Client: The target is an RNA polymerase sigma-70 region 2 domain-containing protein from Rossellomorea, possibly just one domain of it. The site is a largely helical surface.

Target sequence: MIFADMESIMRKIYKYCLSLTKSACQAEDLVQETMLKAYNVKSCEPGRILTISFLYTTAKNLFIDEKRRRVTGSVLKCKLLISQRKG

Starting nanobody: QVQLVESGGGLVQAGGSLRLSCAASGFTLDTISLYWYRQAPGKEREWVAAIFFHGGIPEYADSVKGRFTISRDNAKNTVYLQMNSLKPEDTAVYYCYVFGTGSYWGQGTQVTVSA

Backbone model:
Amino acid sequence: MIFADMESIMRKIYKYCLSLTKSACQAEDLVQETMLKAYNVKSCEPGRILTISFLYTTAKNLFIDEKRRRVTGSVLKCKLLISQRKG
Amino acid sequence: QVQLVESGGGLVQAGGSLRLSCAASGFTLDTISLYWYRQAPGKEREWVAAIFFHGGIPEYADSVKGRFTISRDNAKNTVYLQMNSLKPEDTAVYYCYVFGTGSYWGQGTQVTVSA
């Protein structure tokens, strides 16, 4: 089931991603990559329930993969920083 | 200034179609996933559809699968929700939603489906 309380779930995932990346910009990107991966998994496994624990695990695994890629190039790009603007 | 503006709502008979638009300003939609929600009178807001920033297969609530299609036009910085085979139970205010470190909602557009 796709999230009945999207705001609460997204805030929790963002805080977790922030704890991993130590960067608001990278945390936003990691959240977007996490949700994309989670929906791809659900598309391949329609009976799969997307739990907060699954999202945390997904984010952690993507973060670890991104750390390995930093030697050869990173895919986390700070393209969305709307939360840092007052307007 | 970050802003989302929905449009395209209206009154339509059952079986009809409408296309909703969500125009974004203050950021580009190709960097963020966008979600459609709806809220019927007296009910909680419910998720309808999602489109992701890196592509992938869009996702839909079971109640609208096969009838609604979400798409994005990056040149116009706009996401669309094509709603076909509309039913009276689709009557609601439709909102687009994005998130960063916080949540951003549009003001909503009313869709009314008459029998």

Consultant: All structures and binding effects here are computed predictions, not experimental findings. Numbering runs sequentially along each chain, without an antibody scheme, and substitutions always refer to the binder. Each mutant is built on and compared with the incumbent, the best design so far.

Client: How does p.Phe27Trp + p.Tyr35Val in CDR1 fare?

Consultant: The starting nanobody has no reliable placement, so neither old residue has known partners. The mutant scores below it and is equally hard to place, leaving no contacts to explain why.

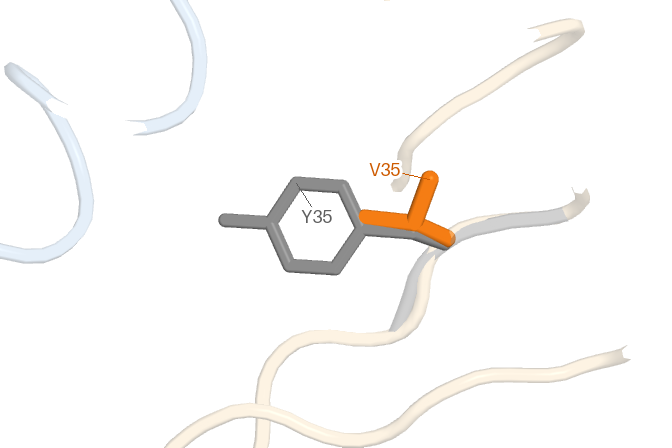
Position of p.Tyr35Val, with the old binder overlaid on the new pose and no target residue near enough to draw; close-ups show old side chains gray, new ones orange and target residues blue. In every panel, a dashed line is a polar contact in that particular model; the text counts only contacts that most of the models share.

Client: What about p.Tyr35His + p.Tyr97His, in CDR1 and CDR3?

Consultant: Neither tyrosine can be assigned contacts yet. The calculation disfavors the pair, and the binding position stays uncertain. The starting design remains the incumbent.

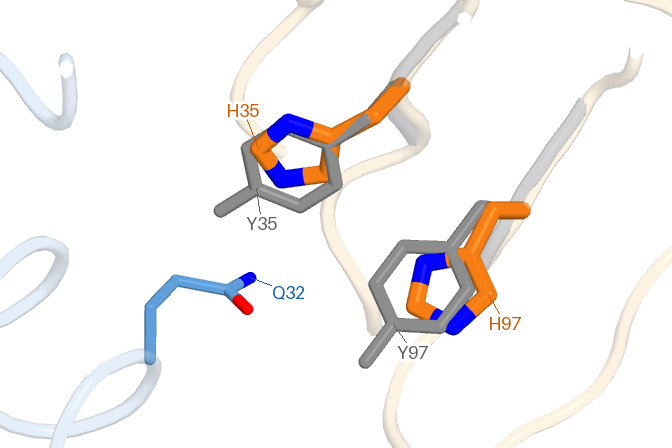
View of p.Tyr35His + p.Tyr97His with target Gln32, the old binder overlaid on the new pose.

Client: And p.Gly100Leu + p.Thr101Gly in CDR3?

Consultant: These residues also lack established partners. The mutant scores above the start and becomes the incumbent, now with a credible pose. The backbone of binder Gly101 hydrogen-bonds to target Glu28, while Leu100 grazes target Glu28, Leu81 and Arg85. Glycine may let the loop approach closely, though either substitution could be responsible.

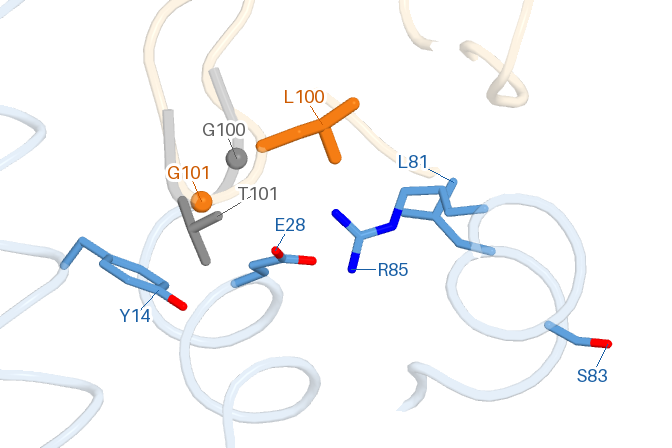
The p.Gly100Leu + p.Thr101Gly region, with target Tyr14, Glu28, Leu81, Ser83 and Arg85.

Client: What happens with p.Tyr97His + p.Gly101Phe?

Consultant: Binder Tyr97 rests against target Met6 and Met10, and Gly101 makes that backbone bond to target Glu28. The calculation strongly disfavors this mutant, which has no dependable pose. Histidine may suit the methionines poorly, or phenylalanine may crowd the loop.

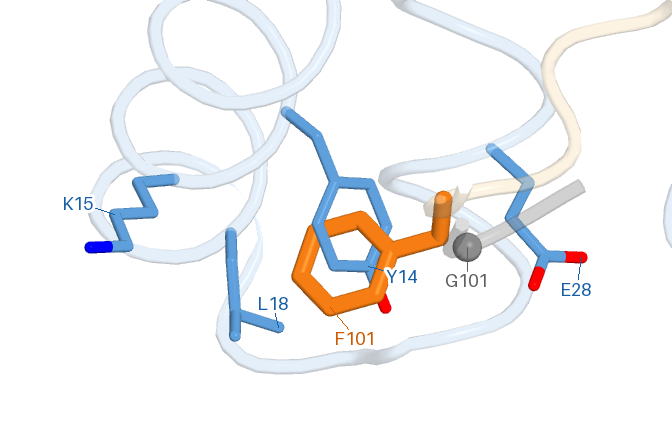
Overlay of p.Gly101Phe on the earlier pose, with target Tyr14, Lys15, Leu18 and Glu28.

Client: How about p.Phe52Ile + p.Leu100Val?

Consultant: In CDR2, Phe52 lies against target Leu36 and Tyr39; binder Leu100 has only its glancing contacts. The result scores below the incumbent and cannot be placed reliably. Both replacements stay hydrophobic but are smaller, so lost reach is a possible cause.

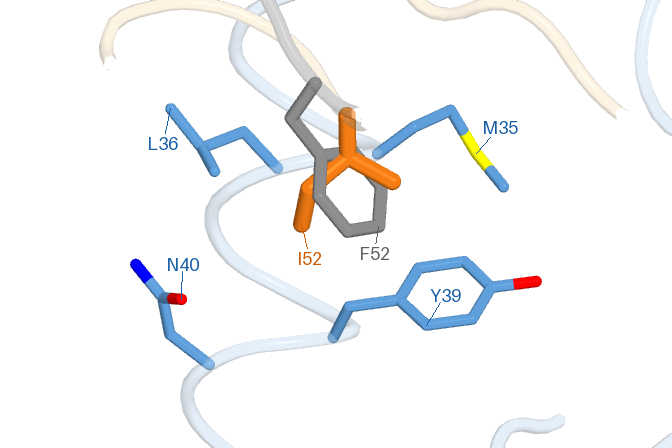
Overlay of p.Phe52Ile on the earlier pose, with target Met35, Leu36, Tyr39 and Asn40.

Client: What of p.Phe52Tyr + p.Glu59Leu, both in CDR2?

Consultant: Phe52 covers target Leu36 and Tyr39, while Glu59 meets target Tyr39 and hydrogen-bonds to Ser43. This combination is disfavored. The pose moves: binder Tyr52 meets target Gln32, Glu33 and Leu36, hydrogen-bonding to Glu33, and Leu59 meets target Leu36, Tyr39 and Asn40. Binder Tyr37, Phe53 and Phe99 lose packing, which may outweigh the gains.

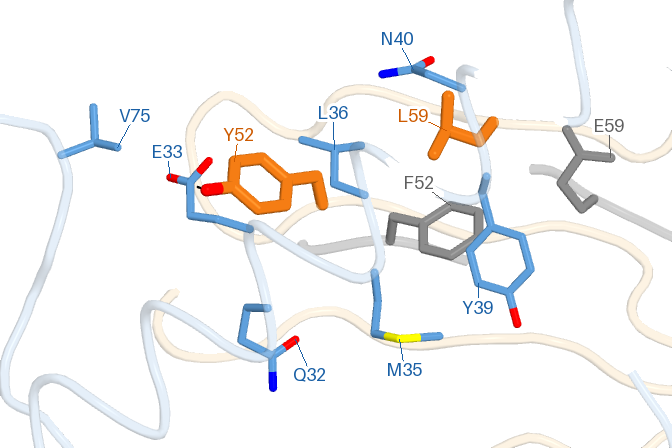
Surroundings of p.Phe52Tyr + p.Glu59Leu, including target Gln32, Glu33, Leu36, Tyr39 and Asn40.

Client: And p.His54Lys alone?

Consultant: His54, in CDR2, has no consistent partner on the target. The calculation favors lysine, which is carried forward. It forms a salt bridge with target Glu33 and leans on Leu36. Lysine probably suits this spot because its charged tip reaches the acid while its hydrocarbon stem covers the leucine.

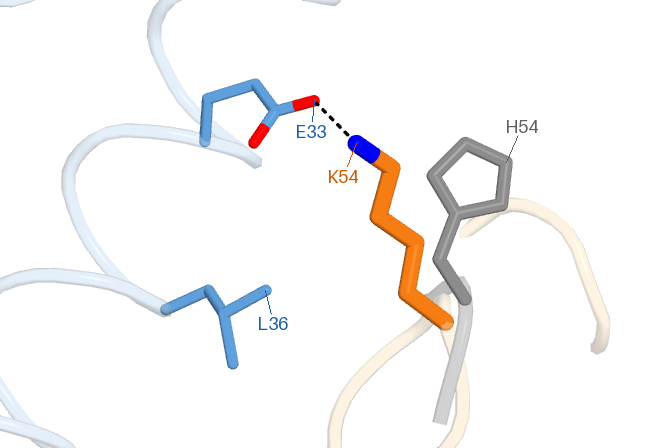
Close-up of p.His54Lys with target Glu33 and Leu36.

Client: What does p.Ile32Leu + p.Ser33Thr do in CDR1?

Consultant: Binder Ile32 sits against target Gln32, to which Ser33 makes a backbone hydrogen bond. The mutant scores above the incumbent and replaces it. Binder Leu32 only brushes target Gln32 and Leu80, but Thr33 keeps the backbone bond and adds a side-chain one. Binder Thr31 gains a backbone bond to the same glutamine as Phe99 loses its own. Better hydrogen bonding from CDR1 may explain the gain, though neither substitution is isolated.

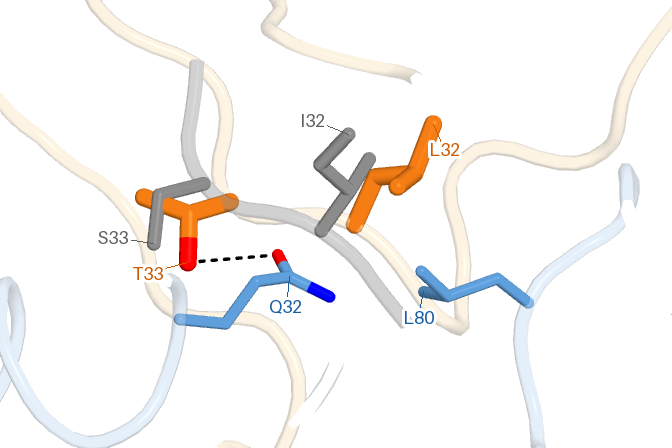
Close-up of p.Ile32Leu + p.Ser33Thr with target Gln32 and Leu80.

Client: How does p.Tyr35Lys + p.Phe53Gly compare?

Consultant: Binder Tyr35 contacts target Met6 and Tyr39, and Phe53 spans target Gln32, Glu33 and Leu36. The mutant falls far below the incumbent, and its placement becomes uncertain. Losing both rings likely strips away packing, and lysine brings charge to a rather nonpolar patch.

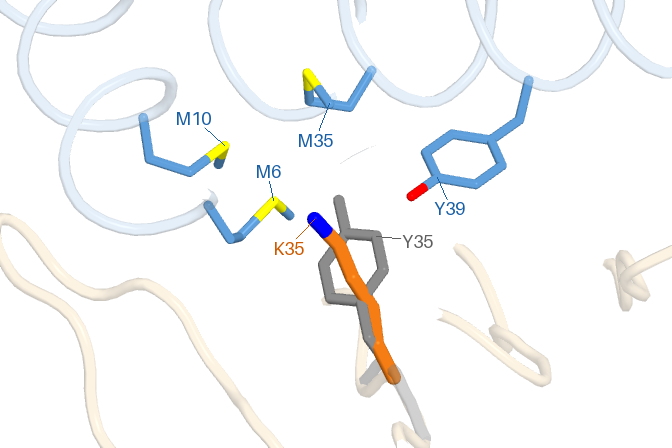
Overlay of p.Tyr35Lys on the earlier pose, with target Met6, Met10, Met35 and Tyr39.

Client: What about p.Leu32Thr + p.Phe53His?

Consultant: Binder Leu32 lightly touches target Gln32 and Leu80, while Phe53 covers target Gln32, Glu33 and Leu36. The calculation disfavors the pair. Binder Thr32 hydrogen-bonds to target Gln32 and His53 to Glu33, but positions 53 and 54 both leave target Leu36. The backbone bond to target Gln32 also passes from binder Thr31 back to Phe99. New polar contacts apparently fail to repay those losses.

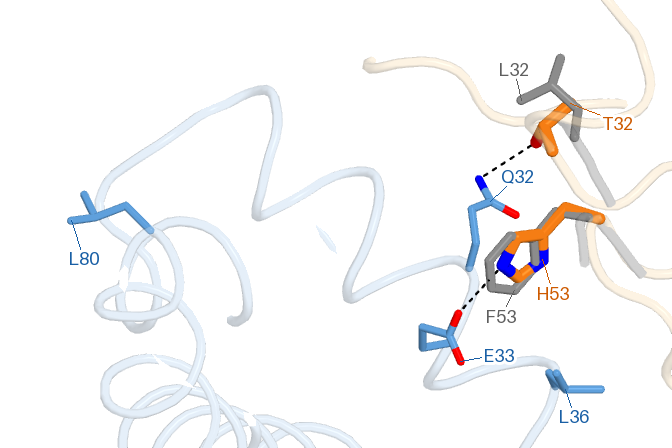
View of p.Leu32Thr + p.Phe53His with target Gln32, Glu33, Leu36 and Leu80.

Client: And p.Thr31Arg + p.Phe52Tyr?

Consultant: Binder Thr31 bonds through its backbone to target Gln32 and touches Leu80; Phe52 lies on target Leu36 and Tyr39. This mutant is heavily disfavored. Binder Tyr52 keeps those partners, but Arg31 merely skims target Gln32. The nanobody shifts, taking its Tyr35 and Trp47 off target Tyr39 and its Tyr37 off Met6, so the cost seems to spread beyond the substituted positions.

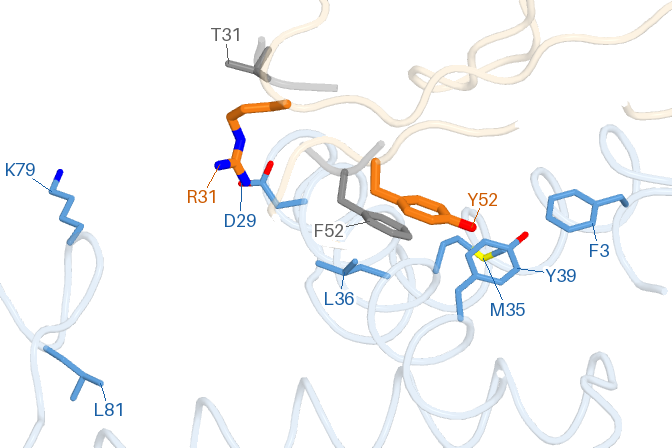
Surroundings of p.Thr31Arg + p.Phe52Tyr, including target Met35, Leu36, Tyr39 and Lys79.

Client: What comes of p.Thr31Ile + p.Glu59Tyr?

Consultant: Thr31 engages target Gln32 and Leu80, and Glu59 engages target Tyr39 and Ser43. The calculation favors this mutant, making it the incumbent. Binder Ile31 keeps the backbone bond and Leu80 contact and adds target Ser83. Tyr59 stretches across target Leu36, Tyr39, Asn40 and Ser43, hydrogen-bonding to Asn40, while binder Phe52 picks up target Met35. Broader packing probably helps.

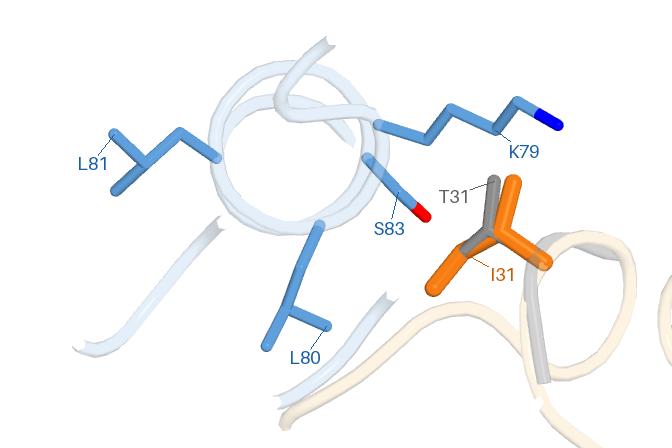
Close-up of p.Thr31Ile with target Lys79, Leu80, Leu81 and Ser83.

Client: From there, what about p.Ile31Arg + p.Phe52Tyr?

Consultant: Ile31 holds target Gln32, Leu80 and Ser83, and Phe52 covers target Met35, Leu36 and Tyr39. The pair scores far below the incumbent. In a displaced pose, binder Arg31 meets target Lys79, Tyr52 retains only target Leu36, and binder Phe53 loses its packing. Arginine beside lysine may be unwelcome, or the added hydroxyl may disturb the fit.

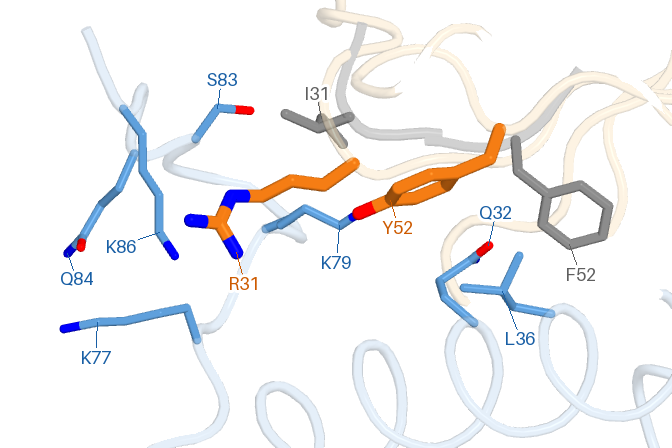
Surroundings of p.Ile31Arg + p.Phe52Tyr, including target Gln32, Leu36, Lys77, Lys79 and Ser83.

Client: How does p.Tyr59Ile fare alone?

Consultant: Binder Tyr59 spans target Leu36, Tyr39, Asn40 and Ser43, with a hydrogen bond to Asn40. Isoleucine is disfavored. It reaches only target Tyr39, suggesting that hydrophobicity cannot replace the ring's breadth and hydroxyl.

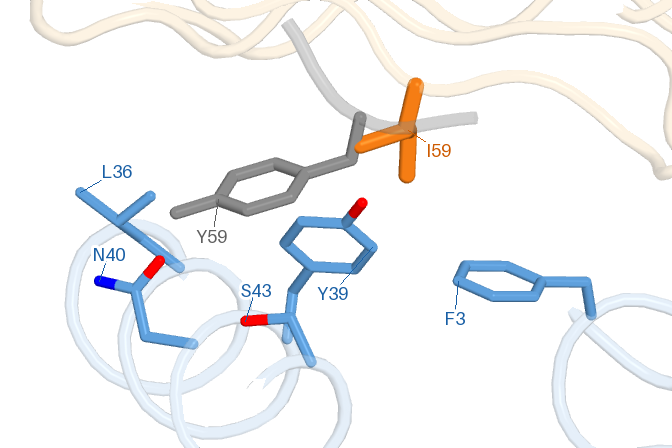
Close-up of p.Tyr59Ile with target Phe3, Leu36, Tyr39, Asn40 and Ser43.

Client: And the reversion p.Tyr59Glu?

Consultant: It replaces the same tyrosine, with the same contacts, and scores below the incumbent. Binder Glu59 touches target Tyr39 and restores the hydrogen bond to Ser43, but misses Leu36 and Asn40; binder Phe52 also loses target Met35. This isolates a predicted benefit from Tyr59, probably through wider coverage, while the contribution of Ile31 remains unresolved.

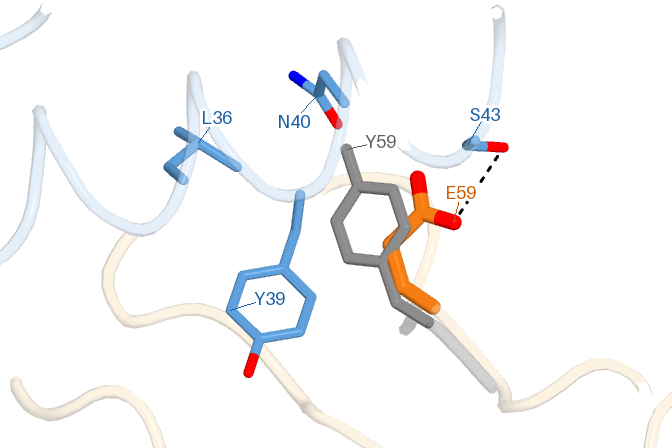
Close-up of p.Tyr59Glu with target Leu36, Tyr39, Asn40 and Ser43.

Client: What about p.Tyr35Ile + p.Leu100Thr?

Consultant: Binder Tyr35 touches target Met6 and Tyr39, and Leu100 now rests on target Leu80. The calculation disfavors this by a wide margin. Binder Ile35 meets target Phe3 and Met6, and Thr100 hydrogen-bonds to target Glu28, but the pose changes. Binder Ile31 loses its backbone bond, Trp47 leaves target Tyr39, and Lys54 leaves target Leu36. The larger originals may help seat the whole nanobody.

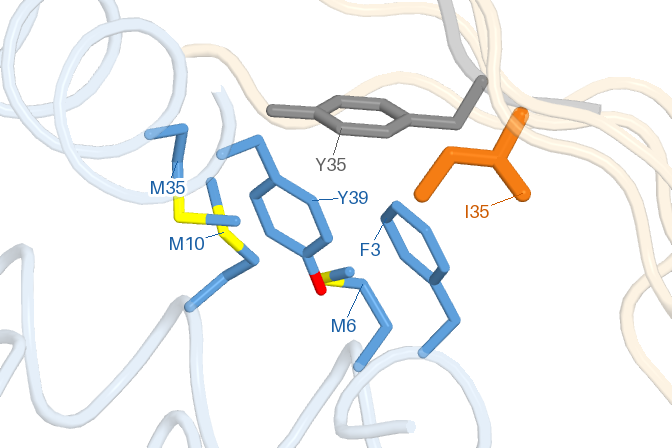
View of p.Tyr35Ile with target Phe3, Met6, Met10, Met35 and Tyr39.

Client: What does p.Phe52Ser do?

Consultant: The binder's ring lies across target Met35, Leu36 and Tyr39. Serine scores below it and makes only faint contact with target Leu36. Despite some new CDR1 contacts, binder Ile31 and Thr33 each lose a hydrogen bond to target Gln32. Phenylalanine probably both fills this hydrophobic patch and steadies the surrounding interface.

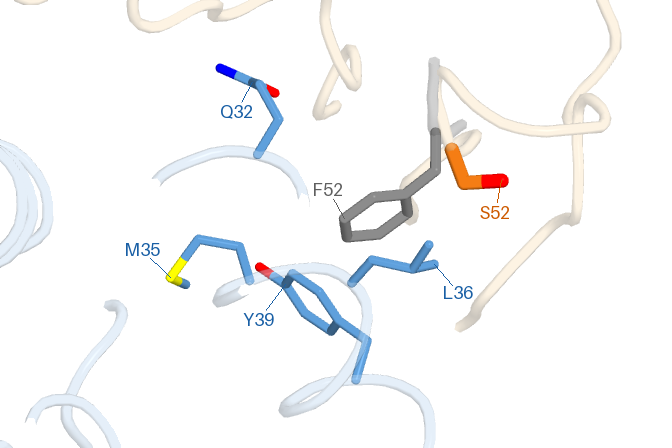
Close-up of p.Phe52Ser with target Gln32, Met35, Leu36 and Tyr39.

Client: And p.Phe52Tyr + p.Phe53His?

Consultant: Together these phenylalanines cover target Gln32, Glu33, Met35, Leu36 and Tyr39. The mutant scores well below the incumbent. The nanobody repositions, with its Tyr52 hydrogen-bonding to target Glu33 and its His53 to target Asp29 and Lys77. Binder Tyr35 leaves target Met6, Lys54 leaves target Leu36, and Ile31 loses its backbone bond. The more polar rings may draw the loop toward charged partners at the expense of packing.

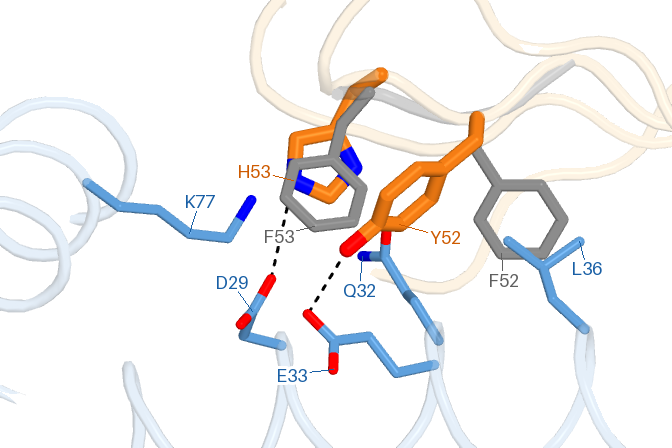
View of p.Phe52Tyr + p.Phe53His with target Asp29, Gln32, Glu33, Leu36 and Lys77, the old binder overlaid on the new pose.

Client: Which design comes out best overall?

Consultant: The one carrying p.Thr31Ile + p.Ile32Leu + p.Ser33Thr + p.His54Lys + p.Glu59Tyr + p.Gly100Leu + p.Thr101Gly. It scores far above the start, with moderate confidence in its predicted interface.

Final sequence: QVQLVESGGGLVQAGGSLRLSCAASGFTLDILTLYWYRQAPGKEREWVAAIFFKGGIPYYADSVKGRFTISRDNAKNTVYLQMNSLKPEDTAVYYCYVFLGGSYWGQGTQVTVSA

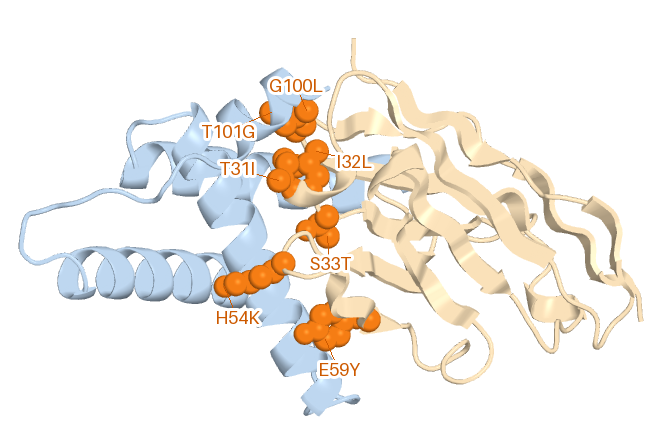
The whole final complex, with the target pale blue, the binder pale orange and side chains that differ from the start as orange spheres.

Client: So what does this target want from a binder?

Consultant: The predictions favor broad aromatic cover of target Met35, Leu36 and Tyr39, shared among binder Tyr35, Trp47, Phe52, Phe53 and Tyr59. Binder Tyr35, Tyr37, Tyr97 and Phe99 extend that cover over target Met6, Met10 and Tyr14, while Ile31 and Leu100 supply nonpolar contact with target Leu80.

They also favor well-placed polar partners: binder Lys54 for target Glu33, Tyr59 for Asn40, Thr33 and the Ile31 backbone for Gln32, the Gly101 backbone for Glu28, and Trp105 for Glu7. Single substitutions support Phe52, Lys54 and Tyr59; the other preferences rest on paired changes or modelled contacts.

The predictions argue against shrinking the interface aromatics or trading their packing for hydrogen bonds. Tyrosine at binder position 52 is also best avoided, as are arginine at 31 and phenylalanine at 101, although each appears only alongside another substitution.